The target is KorC from Enterobacterales.

Target sequence: MSKAKEQLARESAIAEGLNPNTLLPFSSGWERPAGEDMRIILRMAGFTGSMAANYAGVEARQIRRWVAGEPPATYAGWCLLVVAAGLGYIPQ

Starting nanobody, numbered sequentially along its chain: QLQLVESGGGLVQAGGSLRLSCTASGSTLYMGWFRQGPGKEREFVAVITTGSGSTYYVDSVKGRFTISRDNAKNTLYLQMNSLKSEDTAVYYCAAVSAGDPDTLYWGKGTRVTVSS

Here is the predicted structure of the unmutated complex.
């Protein structure tokens, strides 16, 4: 049940243009999310910038910087947002 | 609770076409089709996002199947062309509700049989 939900969510994100390599575990070829990847995940989570900041435990300006790619999101910050978007748990 | 009702399954000869429909009782974020062939696990077929209408397909159906959605009728479609015997399965509509994004909802399924 939860595996099918996560699969549908991941396939829908890929349909929107998400780079599927951002969903790989860190040691298995994880690629840092670009701004487009961030926008897709935030949209799927239903997050404003302030909601994402609160969820990830960072300042709202950090979310804006992650979306700009300056710097890209940290692995840990990304994994939290992916869970919030319903795509499931990346670390294995 | 989101309800999904599929229709359009049936018996068709290889090379033929069928159109499946699925009507949702409420707002969705994205909808898709899964299928389960005899003795197999349920597998992903296609997804469409409700907002942008972006689509993605499993490789084995690309170019043959088209997923689409009528937003006004809250209805999902799967146009299946050039059907093959390996497309024989129970086809399930699946959706994530806008109001309950942690839950995947399923229809009861509609049977498609492709005869050679």

All structures and outcomes here come from comparing computed predictions, not from measurements.

## Mutant 1

If Pro101→Tyr were made in the starting binder, would you predict stronger or weaker binding?

Result: Weaker, as modelled. Pro101 only grazes target Lys5, while tyrosine makes a backbone hydrogen bond to it, so the contacts do not explain the decline. The swap is dropped, and the starting design is the current lead until a mutant improves on it.

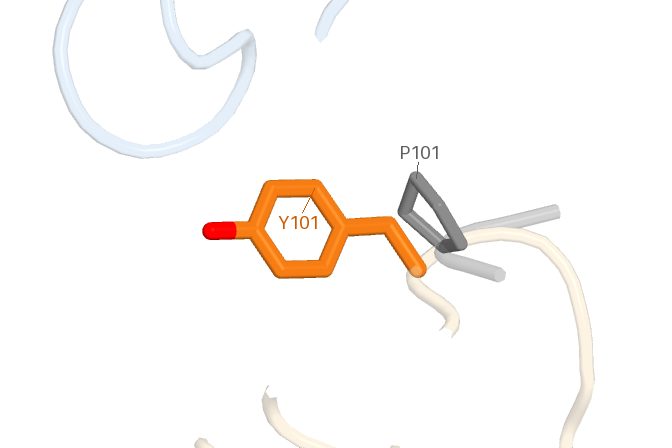
Pro101→Tyr, with the old side chain gray and the new one orange; target residues, blue in close-ups, are too distant to appear here. Only one of the repeated predictions is pictured each time, with dashes for its possible hydrogen bonds; some don't hold up in repeat predictions, and the text doesn't count them.

## Mutant 2

Statement: Thr49→Phe + Asp102→Asn would impair predicted recognition of the target. True?

Result: True, and severely. In the current lead, Thr49 rests against target Ser12 and Glu16 and hydrogen-bonds to the latter, while binder Asp102 skims target Lys5. The mutant cannot be placed reliably. An aromatic ring may crowd position 49, but neither swap is tested alone.

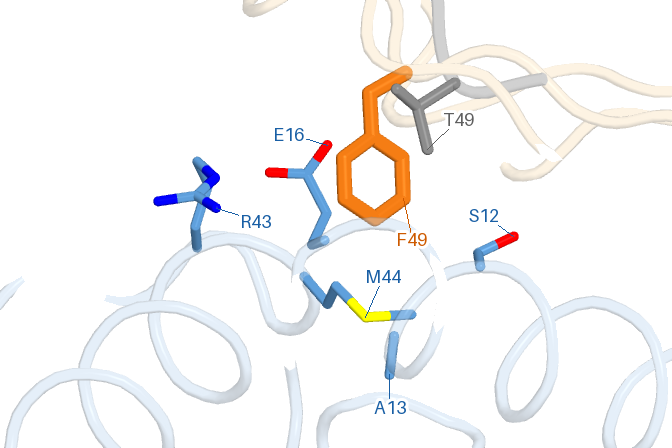
Thr49→Phe beside target Ser12, Ala13, Glu16, Arg43 and Met44.

## Mutant 3

What is the expected binding outcome of Leu104→Val?

Result: Probably diminished binding. Binder Leu104 lies against target Ala4 and Lys5, and with valine no dependable binding arrangement emerges. The shorter side chain may fail to reach this end of the target helix.

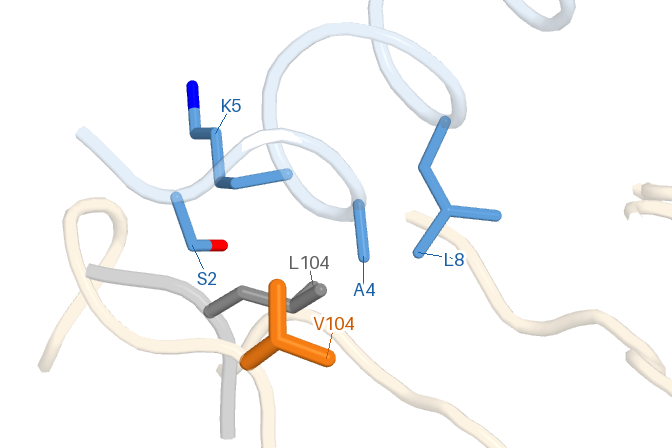
Leu104→Val with target Ser2, Ala4, Lys5 and Leu8.

## Mutant 4

True or false: relative to the current lead, Thr55→Trp would be predicted to favor binding.

Result: False; predicted binding is essentially unaffected. Threonine and tryptophan alike only brush target Ala15, which suggests that the added bulk stays outside the interface. The swap is not kept.

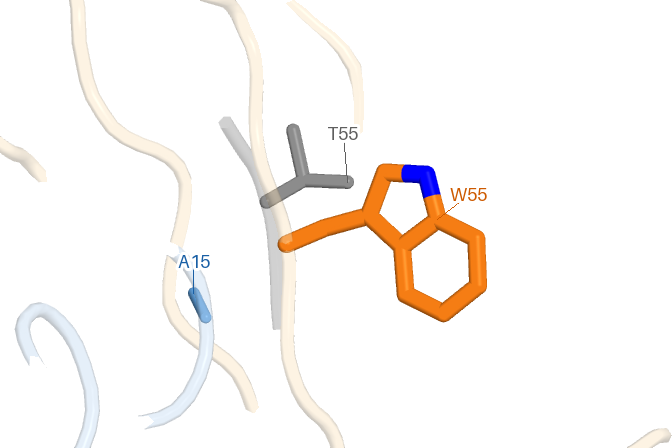
Thr55→Trp near target Ala15.

## Mutant 5

If Ser54→Lys + Val96→Ala were made, would you expect a stronger or weaker binder?

Result: Weaker, by prediction. Binder Ser54 sits against target Ala15 and Glu16, hydrogen-bonding to the glutamate, while binder Val96 hardly reaches target Lys5. The mutant's placement is uncertain. Lysine could complement the glutamate's charge yet may be too long to stand in for serine, though the Val96 swap could also contribute.

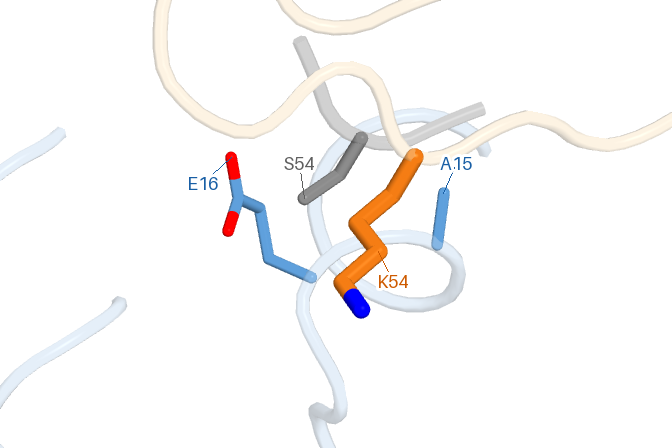
Ser54→Lys beside target Ala15 and Glu16.

## Mutant 6

Statement: Asp102→Glu would impair modelled recognition of the target. True?

Result: Not true; predicted recognition stays steady. Either acidic side chain makes only glancing contact with target Lys5. Binder Tyr30 loses its contact with target Met44 at no evident cost, and the current lead stands.

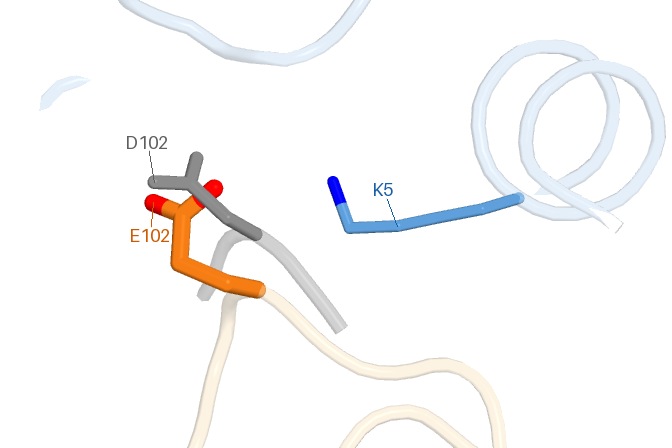
Asp102→Glu near target Lys5.

## Mutant 7

What binding outcome is expected from Thr49→Ile?

Result: Probably diminished binding. Isoleucine keeps threonine's packing against target Ser12 and Glu16 and adds target Ala15, but cannot hydrogen-bond to Glu16. Packing also disappears between binder Tyr30 and target Met44, and between binder Ser54 and target Glu16. The larger side chain may nudge its neighbors out of position.

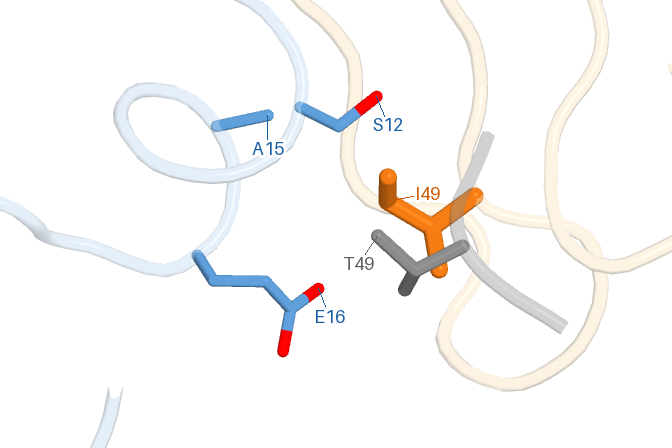
Thr49→Ile with target Ser12, Ala15 and Glu16.

## Mutant 8

True or false: relative to the current lead, Ser54→Arg + Tyr56→Phe would favor predicted binding.

Result: False; the pair is predicted to disfavor it. Arginine still lies against target Ala15 and Glu16 but lacks serine's hydrogen bond to Glu16. Phenylalanine retains tyrosine's contacts with target Glu11 and Ile14 and gives up Ala15. This mutant alone cannot show which loss matters.

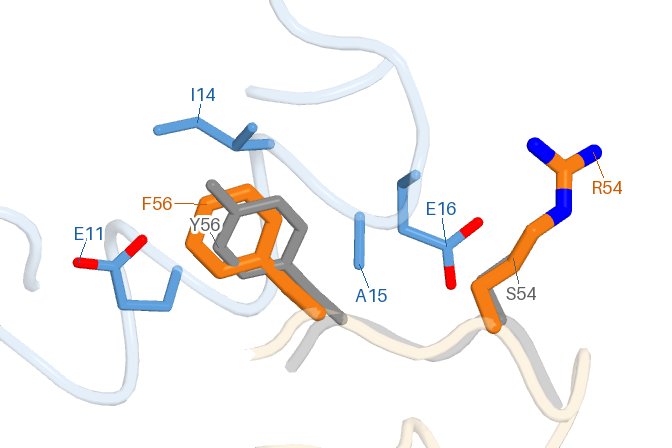
Ser54→Arg + Tyr56→Phe with target Glu11, Ile14, Ala15 and Glu16.

## Mutant 9

Would you predict a stronger or weaker binder from Tyr30→Thr + Val47→Pro?

Result: Far weaker, as modelled. Binder Tyr30 covers target Leu8, Ala9, Ser12 and Met44, and binder Val47 meets target Leu8, Glu11 and Ser12. No trustworthy complex is predicted after the swaps. Threonine removes a broad ring and proline may distort a framework strand, so either could undermine the packing around target Leu8.

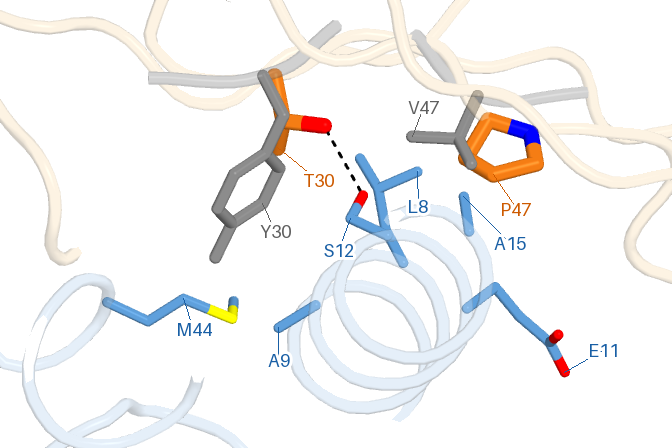
Tyr30→Thr + Val47→Pro with target Leu8, Ala9, Glu11, Ser12, Ala15 and Met44.

## Mutant 10

Statement: Gly32→Lys would be expected to impair recognition. True?

Result: True; predicted recognition falls sharply. Binder Gly32 just reaches target Leu8, and the lysine mutant has no reliable position on the target. Having no side chain, glycine probably leaves room for the leucine, whereas lysine would put bulk and charge into a hydrophobic space.

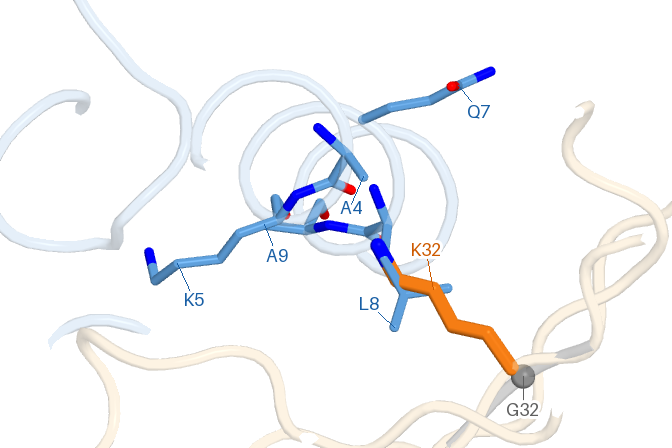
Gly32→Lys, overlaid on the current lead's pose, with target Ala4, Lys5, Gln7, Leu8 and Ala9.

## Mutant 11

What is the expected effect of Ser54→Leu on binding?

Result: Probably diminished binding. Leucine lacks the hydroxyl with which serine bonds to target Glu16, and the mutant's contacts cannot be assigned with confidence. Together with the lysine and arginine mutants, this suggests that binder position 54 suits a small hydrogen-bonding residue.

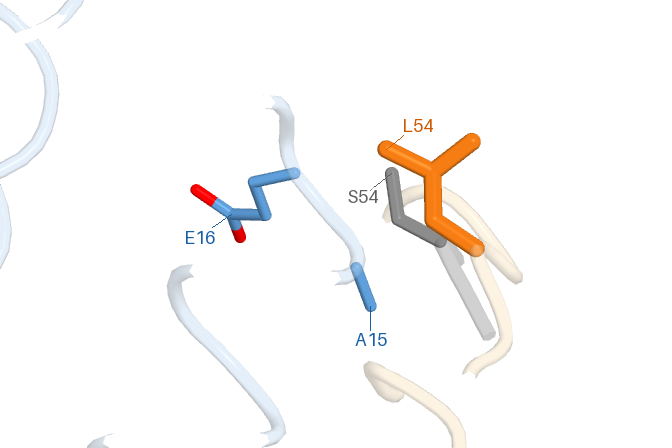
Ser54→Leu beside target Ala15 and Glu16.

## Mutant 12

True or false: compared with the current lead, Thr49→Arg + Ser52→Thr would favor modelled binding.

Result: False; predicted binding is strongly disfavored. Binder Thr49 and Ser52 both hydrogen-bond to target Glu16, and the mutant finds no convincing fit. Arginine may be too large for position 49 despite its complementary charge, although the two swaps are not separated here.

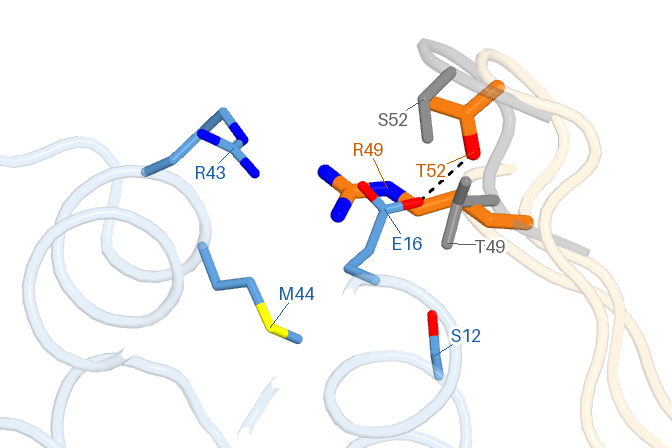
Thr49→Arg + Ser52→Thr with target Ser12, Glu16, Arg43 and Met44.

## Mutant 13

If Tyr56→Phe were made alone, would you predict a stronger or weaker binder?

Result: Neither; predicted binding is comparable to before. The ring stays against target Glu11 and Ile14 but leaves Ala15, while binder Val96 settles against target Lys5. The tyrosine hydroxyl seems dispensable, which points to Ser54→Arg as the liability in mutant 8. The current lead is unchanged.

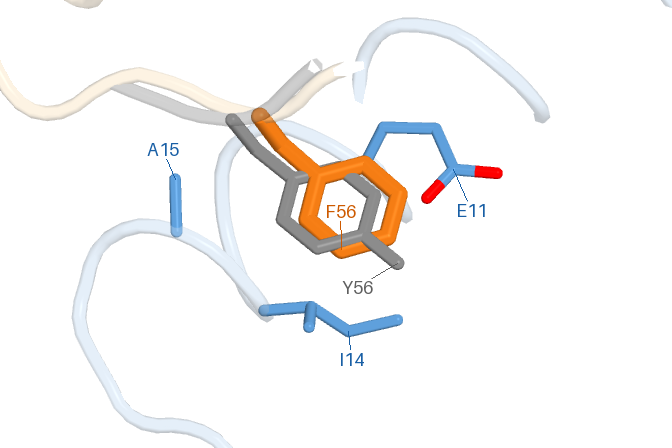
Tyr56→Phe with target Glu11, Ile14 and Ala15.

## Mutant 14

Statement: Ser52→Asp would impair predicted recognition. True?

Result: True; modelled recognition is impaired. Binder Ser52 hydrogen-bonds to target Glu16, and aspartate leaves the binding geometry in doubt. Replacing a hydrogen-bond donor with a negative charge probably repels the glutamate.

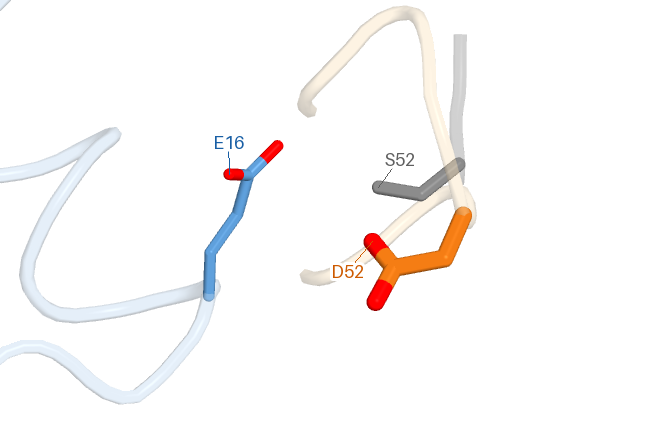
Ser52→Asp beside target Glu16.

## Mutant 15

What is the expected binding outcome of Ser52→Thr + Tyr56→Phe?

Result: Probably unchanged binding. Threonine preserves the hydrogen bond to target Glu16 and adds packing against it, while phenylalanine here keeps tyrosine's contacts with target Glu11, Ile14 and Ala15. Neither swap is kept, but the tolerance for threonine implicates Thr49→Arg in mutant 12.

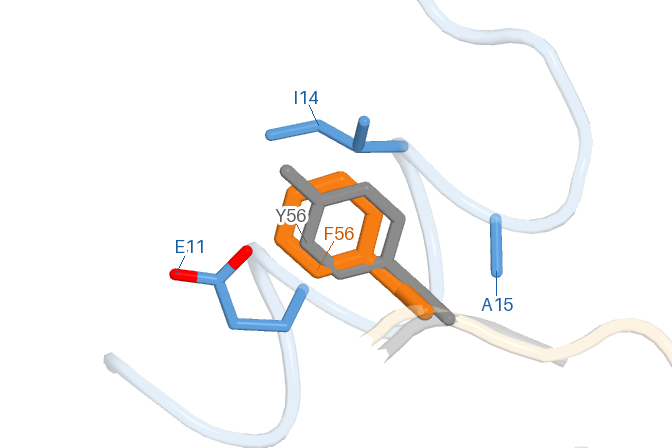
Tyr56→Phe beside target Glu11, Ile14 and Ala15.

## Mutant 16

True or false: relative to the current lead, Ser52→Asn would be expected to favor binding.

Result: False; it is predicted to disfavor binding. Serine bonds to target Glu16, whereas the asparagine mutant cannot be positioned with confidence. Asparagine is neutral, so charge alone cannot explain this position. A short side chain with a hydroxyl, as in serine or threonine, seems to be what fits.

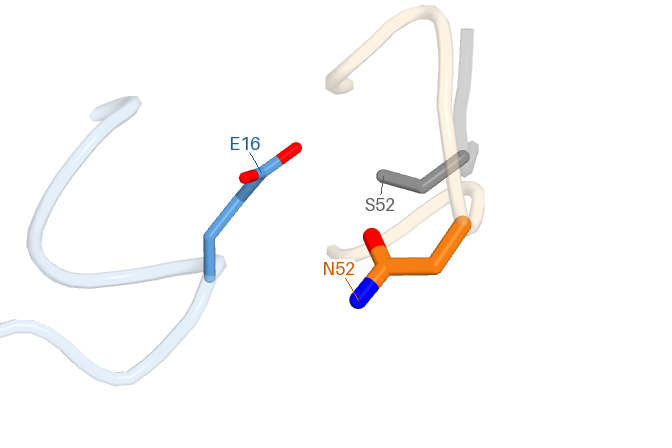
Ser52→Asn beside target Glu16.

## Mutant 17

If Thr49→Val were made, would you expect a stronger or weaker binder?

Result: Much stronger, by prediction. Valine keeps the packing against target Ser12 and Glu16 without threonine's hydrogen bond, and binder Val96 now presses on target Lys5. Valine has nearly threonine's shape, with a methyl replacing the hydroxyl. The site may therefore prefer a nonpolar group, provided it is compact, since even isoleucine fares poorly. This mutant becomes the current lead.

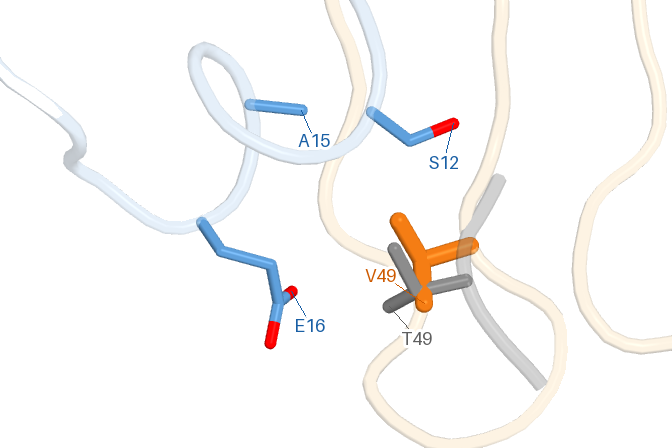
Thr49→Val with target Ser12, Ala15 and Glu16.

## Mutant 18

Statement: adding Tyr30→Phe to the current lead would impair predicted recognition. True?

Result: Not true; modelled recognition holds steady. Both rings cover target Leu8, Ala9 and Ser12, suggesting that the hydroxyl contributes little. The current lead retains Tyr30.

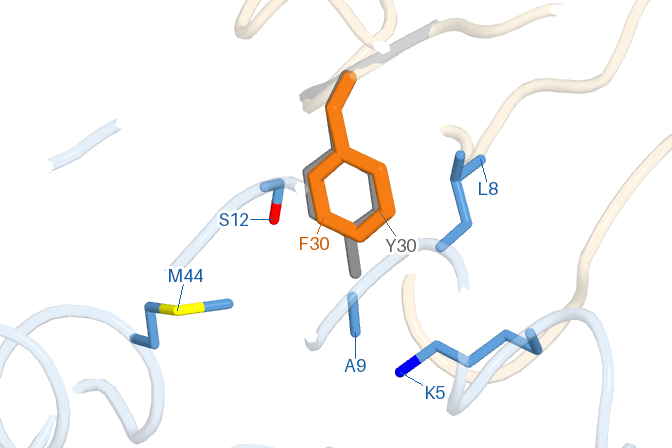
Tyr30→Phe with target Lys5, Leu8, Ala9, Ser12 and Met44.

## Mutant 19

What binding outcome is expected from Tyr56→Gly + Thr103→Asn?

Result: Probably improved binding. Glycine gives up tyrosine's packing against target Glu11, Ile14 and Ala15, keeping only a faint touch on Ala15. Binder position 103 skims target Lys5 both before and after. These contacts do not explain the gain, and neither swap can be credited alone. Both are carried forward.

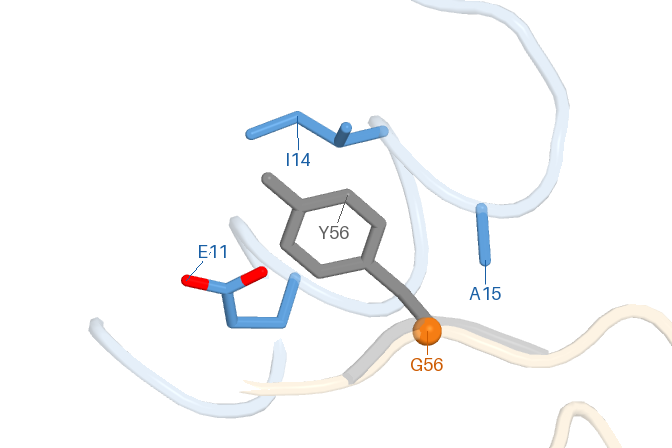
Tyr56→Gly with target Glu11, Ile14 and Ala15.

## What the predictions favor

The best design overall is mutant 19, which carries Thr49→Val + Tyr56→Gly + Thr103→Asn. It is predicted to bind far better than the starting nanobody, with a confidently modelled interface.

Final sequence: QLQLVESGGGLVQAGGSLRLSCTASGSTLYMGWFRQGPGKEREFVAVIVTGSGSTGYVDSVKGRFTISRDNAKNTLYLQMNSLKSEDTAVYYCAAVSAGDPDNLYWGKGTRVTVSS

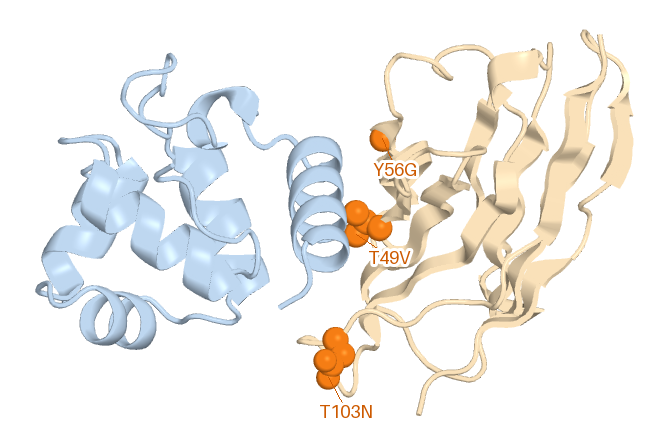
The whole final complex, with the target pale blue, the binder pale orange and the side chains that differ from the start as orange spheres.

The predictions favor a largely hydrophobic binder surface around target Leu8, formed by binder Tyr30, Phe34, Phe44 and Val47, with Gly32 apparently leaving room. Either tyrosine or phenylalanine serves at position 30. Near the start of the helix, binder Leu104 and Trp106 cover target Ala4, while target Lys5 meets binder Val96 and Leu104 and forms a backbone hydrogen bond with binder Pro101.

Around target Glu16, the predictions favor a compact, nonpolar valine at binder position 49 and small hydroxyl donors beside it: serine or threonine at 52, and serine at 54. Binder positions 55 and 102 tolerate the single swaps tried, and the ring at 56 is dispensable, at least alongside Asn103.

The predictions disfavor larger side chains at binder positions 49 and 54, even positively charged ones, as well as aspartate or asparagine at 52, lysine at 32, tyrosine at 101, valine at 104, and the pairing of threonine at 30 with proline at 47.